Designing a nanobody against FliW

Target, the flagellar assembly factor FliW from Clostridium: MANIDSIFNTDIFFKDGLLGLEEYKTYALEMIEENGVFYLLQNKEDRELAFVVINPFTLKEDYEVKLDDKLVEELDIKKEEEVLIVNTVTLGEKKEDFTSNFMAPLIINVANNKGKQIILNDSRYKIKEKIFKE

Starting nanobody (VHH): QVQLVESGGGLVQAGGSLRLSCAASGSPNISFRMGWYRQAPGKQRELVAVINVLGRTNYADSVEGRSTISSDNAKNTVYLQLSSLKPEDTAVYYCNALIALDPKSEFVLLYWGQGTQVTVSS

Here is the predicted structure of the unmutated complex.
Amino acid sequence: MANIDSIFNTDIFFKDGLLGLEEYKTYALEMIEENGVFYLLQNKEDRELAFVVINPFTLKEDYEVKLDDKLVEELDIKKEEEVLIVNTVTLGEKKEDFTSNFMAPLIINVANNKGKQIILNDSRYKIKEKIFKE
Amino acid sequence: QVQLVESGGGLVQAGGSLRLSCAASGSPNISFRMGWYRQAPGKQRELVAVINVLGRTNYADSVEGRSTISSDNAKNTVYLQLSSLKPEDTAVYYCNALIALDPKSEFVLLYWGQGTQVTVSS
């Protein structure tokens, strides 16, 4: 897992944007809470818009994200240590309704600040994985 | 039609206390984070306190030990109790919240209230 501390408050460029909001390309990752698991992916082109993201490995230790050769080339990934993975969170009416999208992680190269949201072809992973246990 | 409505501001003598409240109406979802910021004349808006949906809090150094932020998630309302008030606490206090407009949307929007004036006299 990449050192997430080095990427905070830097501009991250998503050439293809994020699913559903492809026109916005530049985000910054911000720490929301001390010792927490949530981060804010702040849109740098519209400061009122953001995504809540989570480190998916805190929820699913055995989470597997295969980076194909096209993605590795597109993001210029040279070492595994350059890769940061975060997943978006969908809010709900109660905190027990919050989910995270494990099917479409965000892949960030912390060495060059390039990012891409990909869609996994793996039936183990769902768009709406519960975050909070009851 | 999300709206943030602040209340509880006013004039108070130094050493006194105030309780600010902010209700977020029109949101289909619970707020992920709510907070209070303030802006004194001629200064930039600065953080006072934030609380997230898990109840975790963060305070600016200038108010730590003199303030308490709390929330009532069922009412989508945040409160800020300020005590031992000083003239330098005089500012417009703004509430904000991170809110999702649509249960199907993965993004959140930052909403601001219109602000409430707090004036601390000596």
């Amino acid at each position: 897992m990449a050192n997430i501390d080095s990427i905070f408050n830097t501009d991250i460029f998503f050439k293809d944007g994020l699913l559903g909001l492809e026109e916005y390309k530049t985000y910054a990752l911000e720490m929301i809470e001390e010792n927490g698991v949530f981060y804010l992916l702040q849109n740098k082109e519209d400061r009122e818009l953001a995504f809540v993201v989570i480190n998916p490995f805190t929820l699913k230790e055995d989470y597997e994200v295969k980076l194909d050769d096209k993605l590795v080339e597109e993001l210029d990934i040279k070492k595994e240590e350059e890769v940061l993975i975060v997943n978006t969170v969908t809010l709900g009416e109660k905190k027990e309704d919050f989910t995270s999208n494990f099917m479409a992680p965000l892949i960030i190269n912390v060495a060059n600040n390039k990012g891409k949201q990909i869609i996994l072809n793996d039936s183990r992973y769902k768009i709406k994985e519960k975050i909070f246990k009851e | 039609q999300v709206q943030l409505v602040e209340s509880g501001g006013g004039l108070v003598q130094a050493g006194g206390s105030l309780r600010l409240s902010c209700a977020a109406s029109g949101s289909p979802n619970i707020s992920f984070r709510m907070g209070w910021y303030r802006q004194a004349p001629g200064k930039q808006r600065e953080l006072v306190a934030v609380i997230n949906v898990l109840g975790r809090t963060n305070y600016a150094d200038s108010v730590e030990g003199r303030s308490t932020i709390s929330s009532d998630n069922a009412k989508n309302t945040v409160y800020l109790q300020l005590s031992s008030l000083k003239p330098e606490d005089t500012a417009v206090y703004y509430c904000n919240a991170l809110i999702a407009l649509d249960p199907k949307s993965e993004f959140v929007l930052l909403y601001w209230g219109q602000g409430t004036q707090v004036t601390v006299s000596s």

The site spans FliW strands bearing Leu40 and Leu49 to Val52, with loops around Glu33 and from Leu91 to Phe98. All three of the nanobody's binding loops, CDR1 to CDR3, reach it. Numbering runs sequentially along each chain, and residues belong to the nanobody unless marked as target or FliW. All structures and binding effects here are computed predictions, with no experimental measurement behind them. The starting nanobody is the first lead.

1. What does Phe107Tyr/Val108Ala/Leu110Val do in CDR3? Phe107 rests on target Leu21, Leu49 and Phe51, and Val108 on target Ala50, Val52 and Leu91. Val108 and Leu110 make backbone hydrogen bonds to target Ala50 and Glu48, respectively. Result: Predicted binding is reduced, and the candidate is set aside. It cannot be placed reliably on FliW. The smaller side chains may give up packing, but no mutation is tested alone.

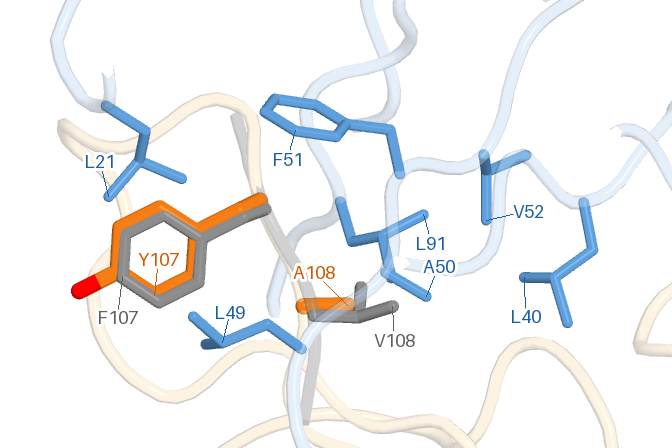
Val108Ala and Phe107Tyr near target Leu21, Phe51 and Val52, with old side chains gray, new ones orange and target residues blue. Only one of the repeated predictions is pictured each time, with dashes for its possible hydrogen bonds; some don't hold up in repeat predictions, and the text doesn't count them.

2. How does Ile30Pro/Asn52Gly/Pro103Ile/Leu110Gly fare? In CDR1, Ile30 bonds backbone to backbone with target Gly92 and lies against target Glu93, Lys94 and Phe98. In CDR2, Asn52 hydrogen-bonds to target Glu33. Pro103 grazes target Thr90 and Leu91, and Leu110 pairs with the backbone of target Glu48. Result: The candidate is predicted to bind more weakly and is dropped. Its position is uncertain, though proline and two glycines could plausibly disturb the loops' shapes.

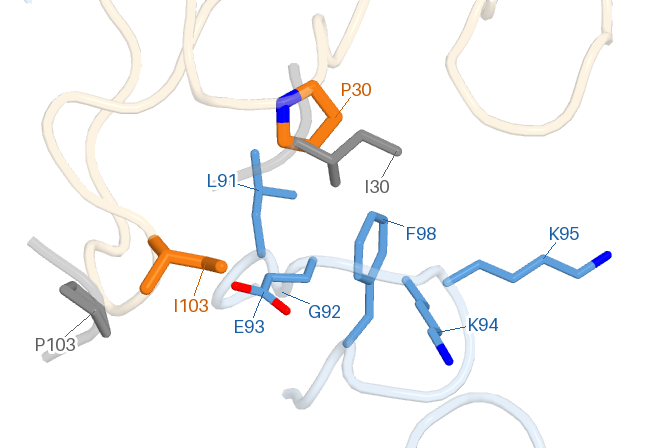
Ile30Pro and Pro103Ile beside target Leu91 to Lys95 and Phe98.

3. What follows from Asn58Lys? This CDR2 asparagine has no lasting contact with FliW. Result: Predicted binding is essentially unchanged, and the current lead stays. Lysine finds no steady partner either, which probably explains the indifference.

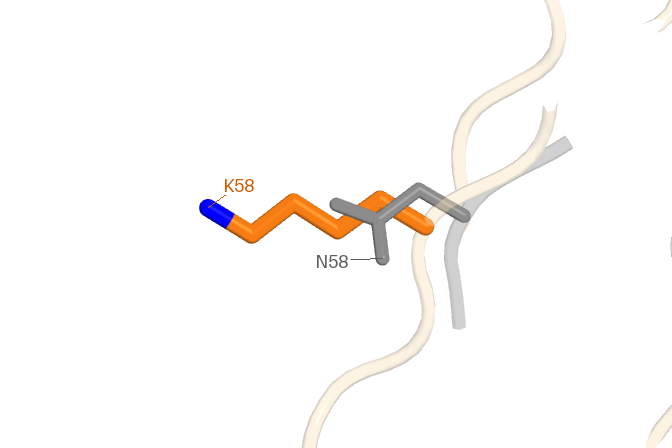
Asn58Lys, with no target residue near enough to draw.

4. What is the effect of Phe32Gly/Leu54Tyr/Glu106Ser? Phe32 in CDR1 sits among target Ile32, Phe38, Val52 and Leu91. Leu54 in CDR2 meets target Phe132, while Glu106 in CDR3 touches target Phe51 and hydrogen-bonds to target Thr88. Result: Predicted affinity is lower, so none is kept. No dependable pose emerges. Removing a ring from a hydrophobic cluster is one possible cause.

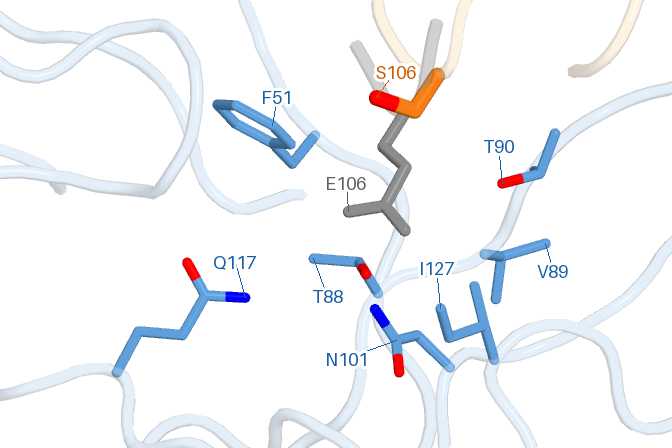
Glu106Ser, overlaid on the earlier design's pose, near target Phe51, Thr88 and Asn101.

5. What does Leu109Arg do? This CDR3 leucine leans on target Leu49. Result: The mutation is predicted to strengthen binding and enters the current lead. Arginine keeps that contact and adds packing and a salt bridge with target Glu48. Its long stem probably stands in for leucine while its charged tip reaches the acid. Elsewhere, Arg56 gains a hydrogen bond to the backbone of target Asn35.

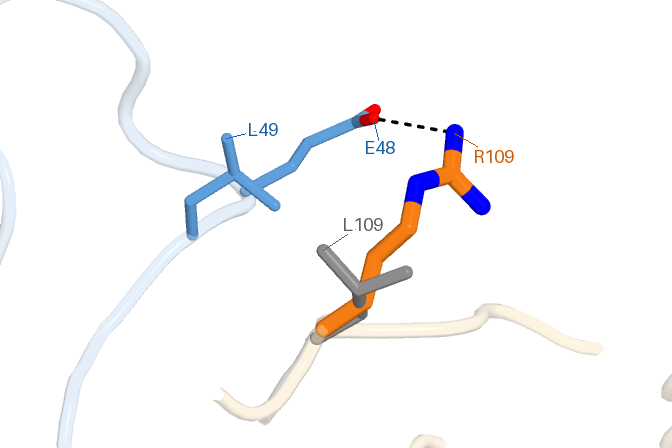
Leu109Arg beside target Glu48 and Leu49.

6. How does Arg56Gly/Asn58Lys fare in CDR2? Arg56 lies against target Glu33 and hydrogen-bonds to the backbone of target Glu34 and Asn35. Asn58 has no steady partner. Result: Predicted binding is improved, and both mutations carry forward. Neither new residue holds a contact here, so contacts do not explain the gain. Asn58Lys alone made little difference earlier, which points toward Arg56Gly.

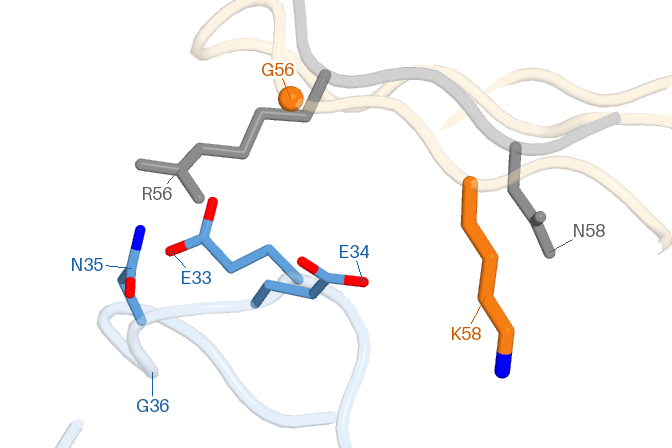
Arg56Gly/Asn58Lys with target Glu33 to Gly36.

7. What happens with Phe32Ser? The ring contacts target Ile32, Phe38, Val52 and Leu91. Result: Predicted affinity is far lower, and Phe32 stays. The candidate has no trustworthy pose. Small, polar serine presumably cannot cover the hydrophobic patch that phenylalanine buries.

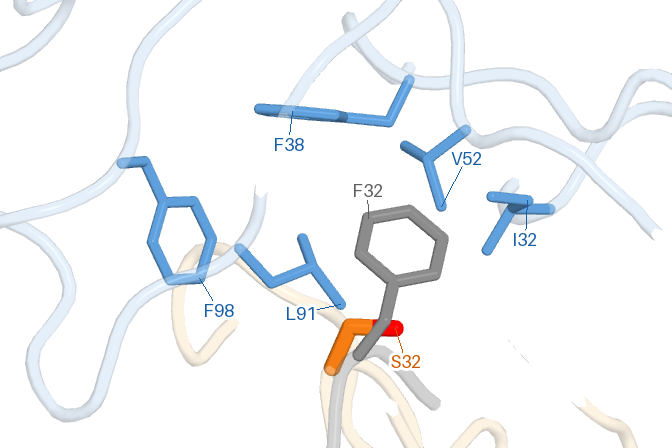
Phe32Ser among target Ile32, Phe38, Val52 and Leu91.

8. What comes of Asn29Ser/Asn52Thr/Glu106Pro? Asn29 in CDR1 touches target Gly92, and Asn52 hydrogen-bonds to target Glu33. Glu106 contacts target Phe51 and Thr88, with hydrogen bonds to target Thr88 and Asn101. Result: This candidate is predicted to bind more tightly and becomes the current lead. Ser29 meets target Leu91 and Gly92. Thr52 keeps the hydrogen bond and adds packing against target Ile32 and Glu33, while Pro106 retains only target Phe51. Added packing or a stiffer CDR3 may outweigh the lost bonds, but the contributions cannot be separated.

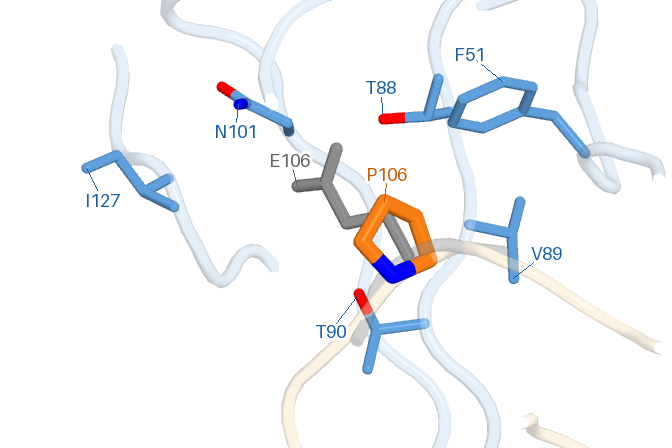
Glu106Pro near target Phe51, Thr88 and Asn101.

9. What does Ile30Tyr/Phe32Asp do? Ile30 bonds to the backbone of target Gly92 and lies along target Glu93 to Lys95 and Phe98. Phe32 occupies its hydrophobic patch. Result: The pair is predicted to weaken binding greatly and is discarded. Tyr30 touches only target Gly92 and Glu93, without the bond, and Asp32 only target Val52 and Leu91. Ser29 also loses its packing. A charge on this nonpolar surface is probably costly, though both mutations may contribute.

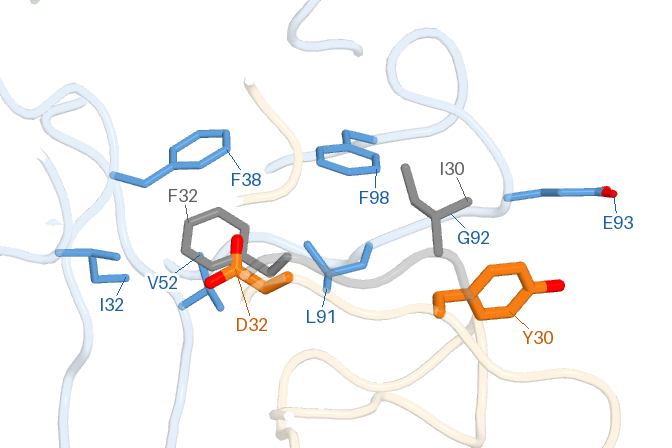
Ile30Tyr/Phe32Asp with target Phe38, Val52 and Leu91 to Glu93.

10. How does Pro28Thr/Ile30Gly/Leu98Phe/Phe107Ile fare? Pro28 in CDR1 grazes target Glu93, and Ile30 holds the same loop. In CDR3, Leu98 meets target Leu40, and Phe107 covers target Gly20, Leu21 and Phe51. Result: Predicted affinity is about the same, so the current lead stands. Gly30 loses the backbone bond and most contact, while Phe98 adds target Ala50. Thr28 and Ile107 keep their predecessors' partners. Gains in CDR3 may offset losses in CDR1.

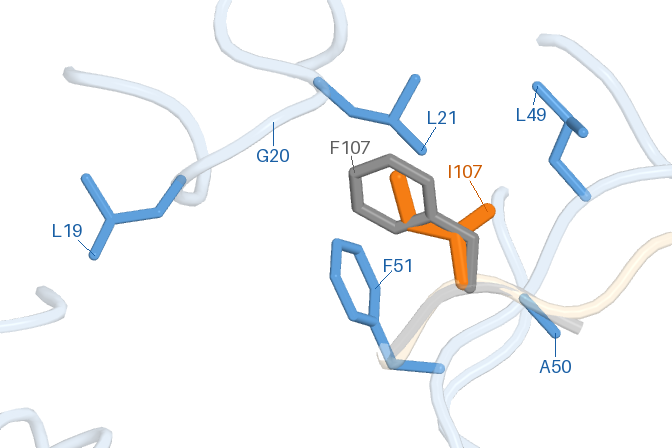
Phe107Ile against target Gly20, Leu21 and Phe51.

11. What follows from Thr52Val/Gly56His? Thr52 touches target Ile32 and Glu33, and both it and the Gly56 backbone now hydrogen-bond to that glutamate. Result: Predicted binding is roughly unchanged, and neither is adopted. Both bonds disappear, leaving Val52 against target Ile32 and His56 against target Glu33. These bonds may be worth little, or histidine's packing may compensate.

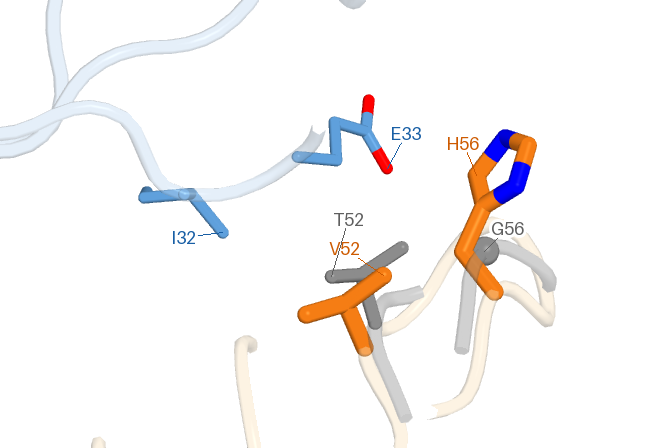
Thr52Val/Gly56His beside target Ile32 and Glu33.

12. What is the effect of Asp102Glu/Lys104Asp/Ser105Val/Phe107Tyr in CDR3? Asp102 has no stable contact, Lys104 and Ser105 brush target Thr90, and Phe107 covers target Gly20, Leu21 and Phe51. Result: Predicted affinity is higher, and all four join the current lead. Contacts hardly change, except that Asp104 just reaches target Lys128. Reversing the charge near that lysine may help, although no candidate isolates it.

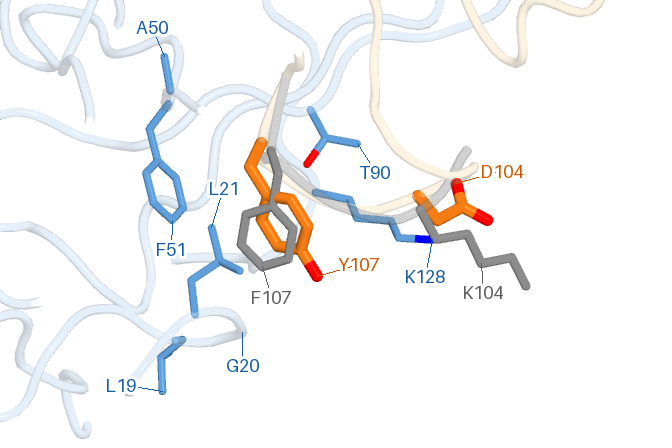
Phe107Tyr and Lys104Asp with target Leu21, Phe51, Thr90 and Lys128.

13. What happens with Ile30Arg? Ile30 has its backbone bond to target Gly92 and rests along target Glu93 to Lys95 and Phe98. Result: The mutation is predicted to weaken binding, so isoleucine remains. Arginine loses the bond and touches only target Glu93, without a salt bridge. A compact hydrophobic side chain seems to fit this loop better, despite the nearby charges.

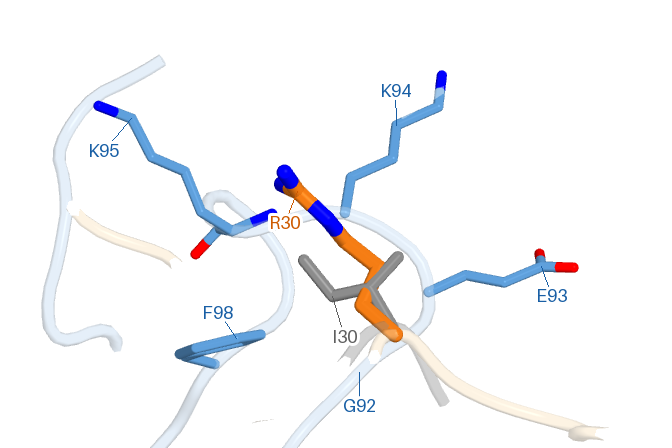
Ile30Arg beside target Gly92 to Lys95 and Phe98.

14. What comes of Ile30Tyr/Val53Ser/Gly56Asn/Leu110Arg? Ile30 holds the target's Gly92 loop, and Val53 in CDR2 meets target Lys95 and Phe98. Gly56 skims target Glu33, and Leu110 packs and pairs with target Glu48. Result: Predicted binding is sharply reduced, and the candidate is dropped. Asn56 hydrogen-bonds to target Glu33, while Arg110 adds a salt bridge to target Glu30 and a hydrogen bond to target Gln42. However, Tyr30 loses the backbone bond, and neither it nor Ser53 packs against target Lys95 or Phe98. The new polar contacts apparently cannot repay these losses.

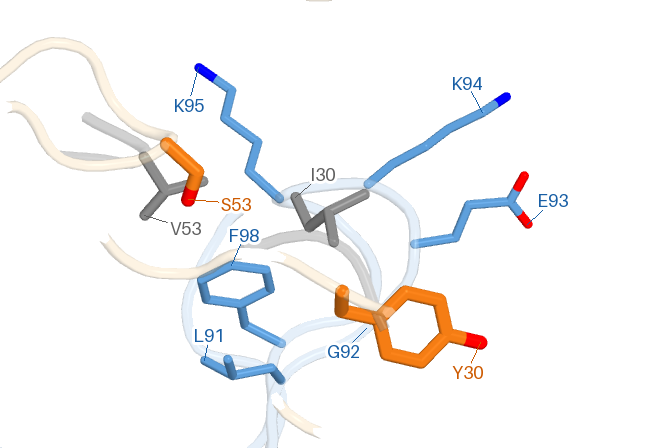
Ile30Tyr and Val53Ser near target Leu91 to Lys95 and Phe98.

15. What does Leu101Asp do? This CDR3 leucine makes only glancing contact with target Leu49. Result: The candidate is predicted to bind more tightly and takes over as the current lead. Asp101 has no steady target partner, but Tyr107 gains contact with target Leu49. The benefit may be indirect, with a water-facing aspartate letting the loop settle.

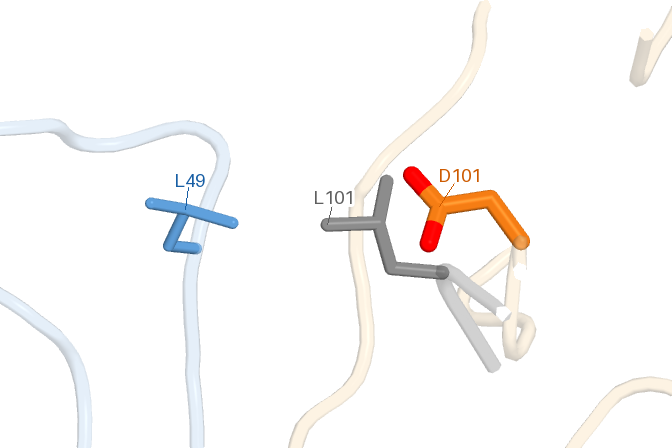
Leu101Asp near target Leu49.

16. How does Ser29Ile/Ala100Val/Val108Leu fare? Ser29 contacts target Leu91 and Gly92, and Ala100 in CDR3 grazes target Leu91. Val108 pairs with target Ala50 and packs against it and target Val52 and Leu91. Result: Predicted affinity is lower, and the current lead is retained. Val100 packs against target Leu91, and Leu108 keeps its backbone bond while shifting packing from target Ala50 to Phe51. Ile29 makes little contact, and Ile30 loses its backbone bond. The extra bulk may displace CDR1.

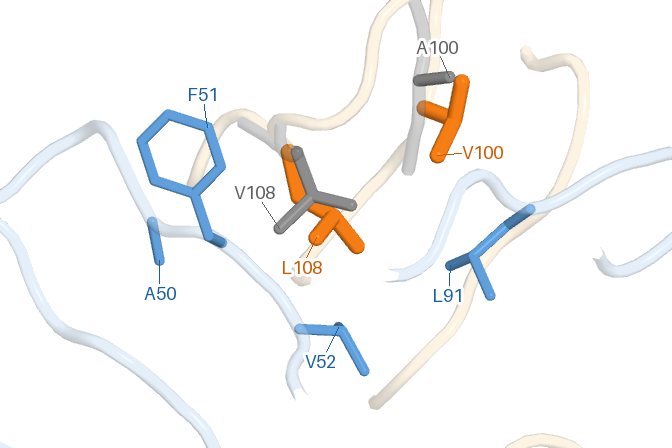
Val108Leu and Ala100Val with target Ala50 to Val52 and Leu91.

17. What follows from Val53Gly/Asp104Gln/Pro106Lys/Val108Leu? Val53 meets target Lys95 and Phe98, and Asp104 now forms a salt bridge with target Lys128. Pro106 rests on target Phe51, and Val108 on target Ala50, Val52 and Leu91. Result: This candidate is predicted to bind far more weakly and is not kept. Its placement is unresolved. Lost packing and a lost charge pair are plausible causes, but no single mutation can be blamed.

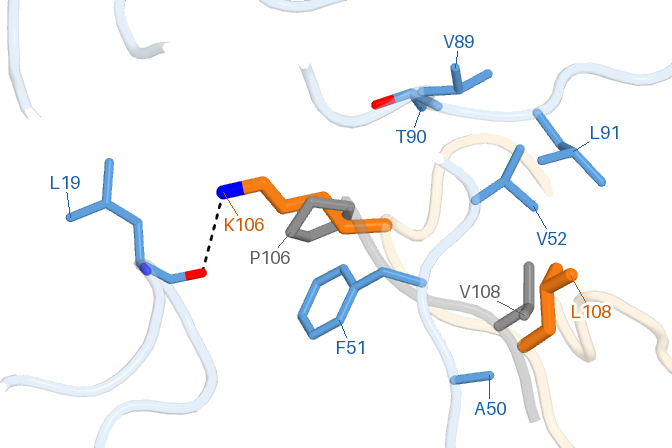
Val108Leu and Pro106Lys near target Ala50 to Val52 and Leu91.

The best design overall is candidate 15, predicted to bind far more tightly than the start, with a confidently modelled interface. It carries Asn29Ser/Asn52Thr/Arg56Gly/Asn58Lys/Leu101Asp/Asp102Glu/Lys104Asp/Ser105Val/Glu106Pro/Phe107Tyr/Leu109Arg.

Final sequence: QVQLVESGGGLVQAGGSLRLSCAASGSPSISFRMGWYRQAPGKQRELVAVITVLGGTKYADSVEGRSTISSDNAKNTVYLQLSSLKPEDTAVYYCNALIADEPDVPYVRLYWGQGTQVTVSS

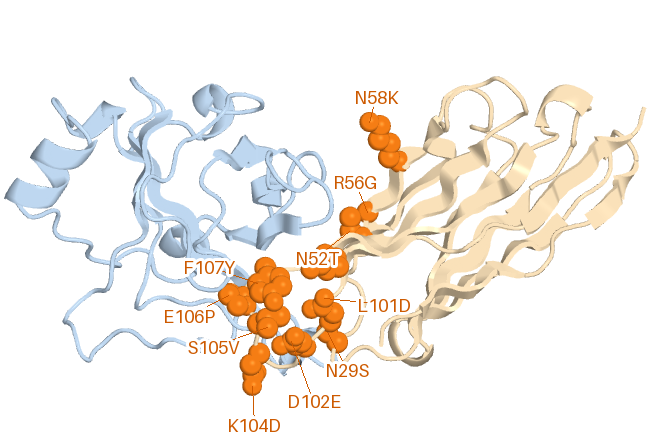
The final complex, with the target pale blue, the nanobody pale orange and side chains that differ from the start as orange spheres.

The predictions favor a binder that covers FliW's hydrophobic surface and pairs with its backbone. The clearest preferences are aromatic Phe32, against target Ile32, Phe38, Val52 and Leu91, and compact, hydrophobic Ile30 along the target's Gly92 loop. Nonpolar Val53, Leu54 and Leu98 extend this packing. In CDR3, Val108 and Leu110 supply backbone bonds, while Pro106 and Tyr107 cover target Phe51, although these positions are tested only in combinations.

Around that core, the predictions favor arginine at 109 facing target Glu48 and aspartate over leucine at 101. Less certainly, they favor aspartate at 104 facing target Lys128, small polar residues at 29 and 52, and glycine over arginine at 56. They argue against small or charged residues at 32, arginine or probably tyrosine at 30, enlarging 29, 100 and 108 together, and trading hydrophobic packing for extra polar contacts.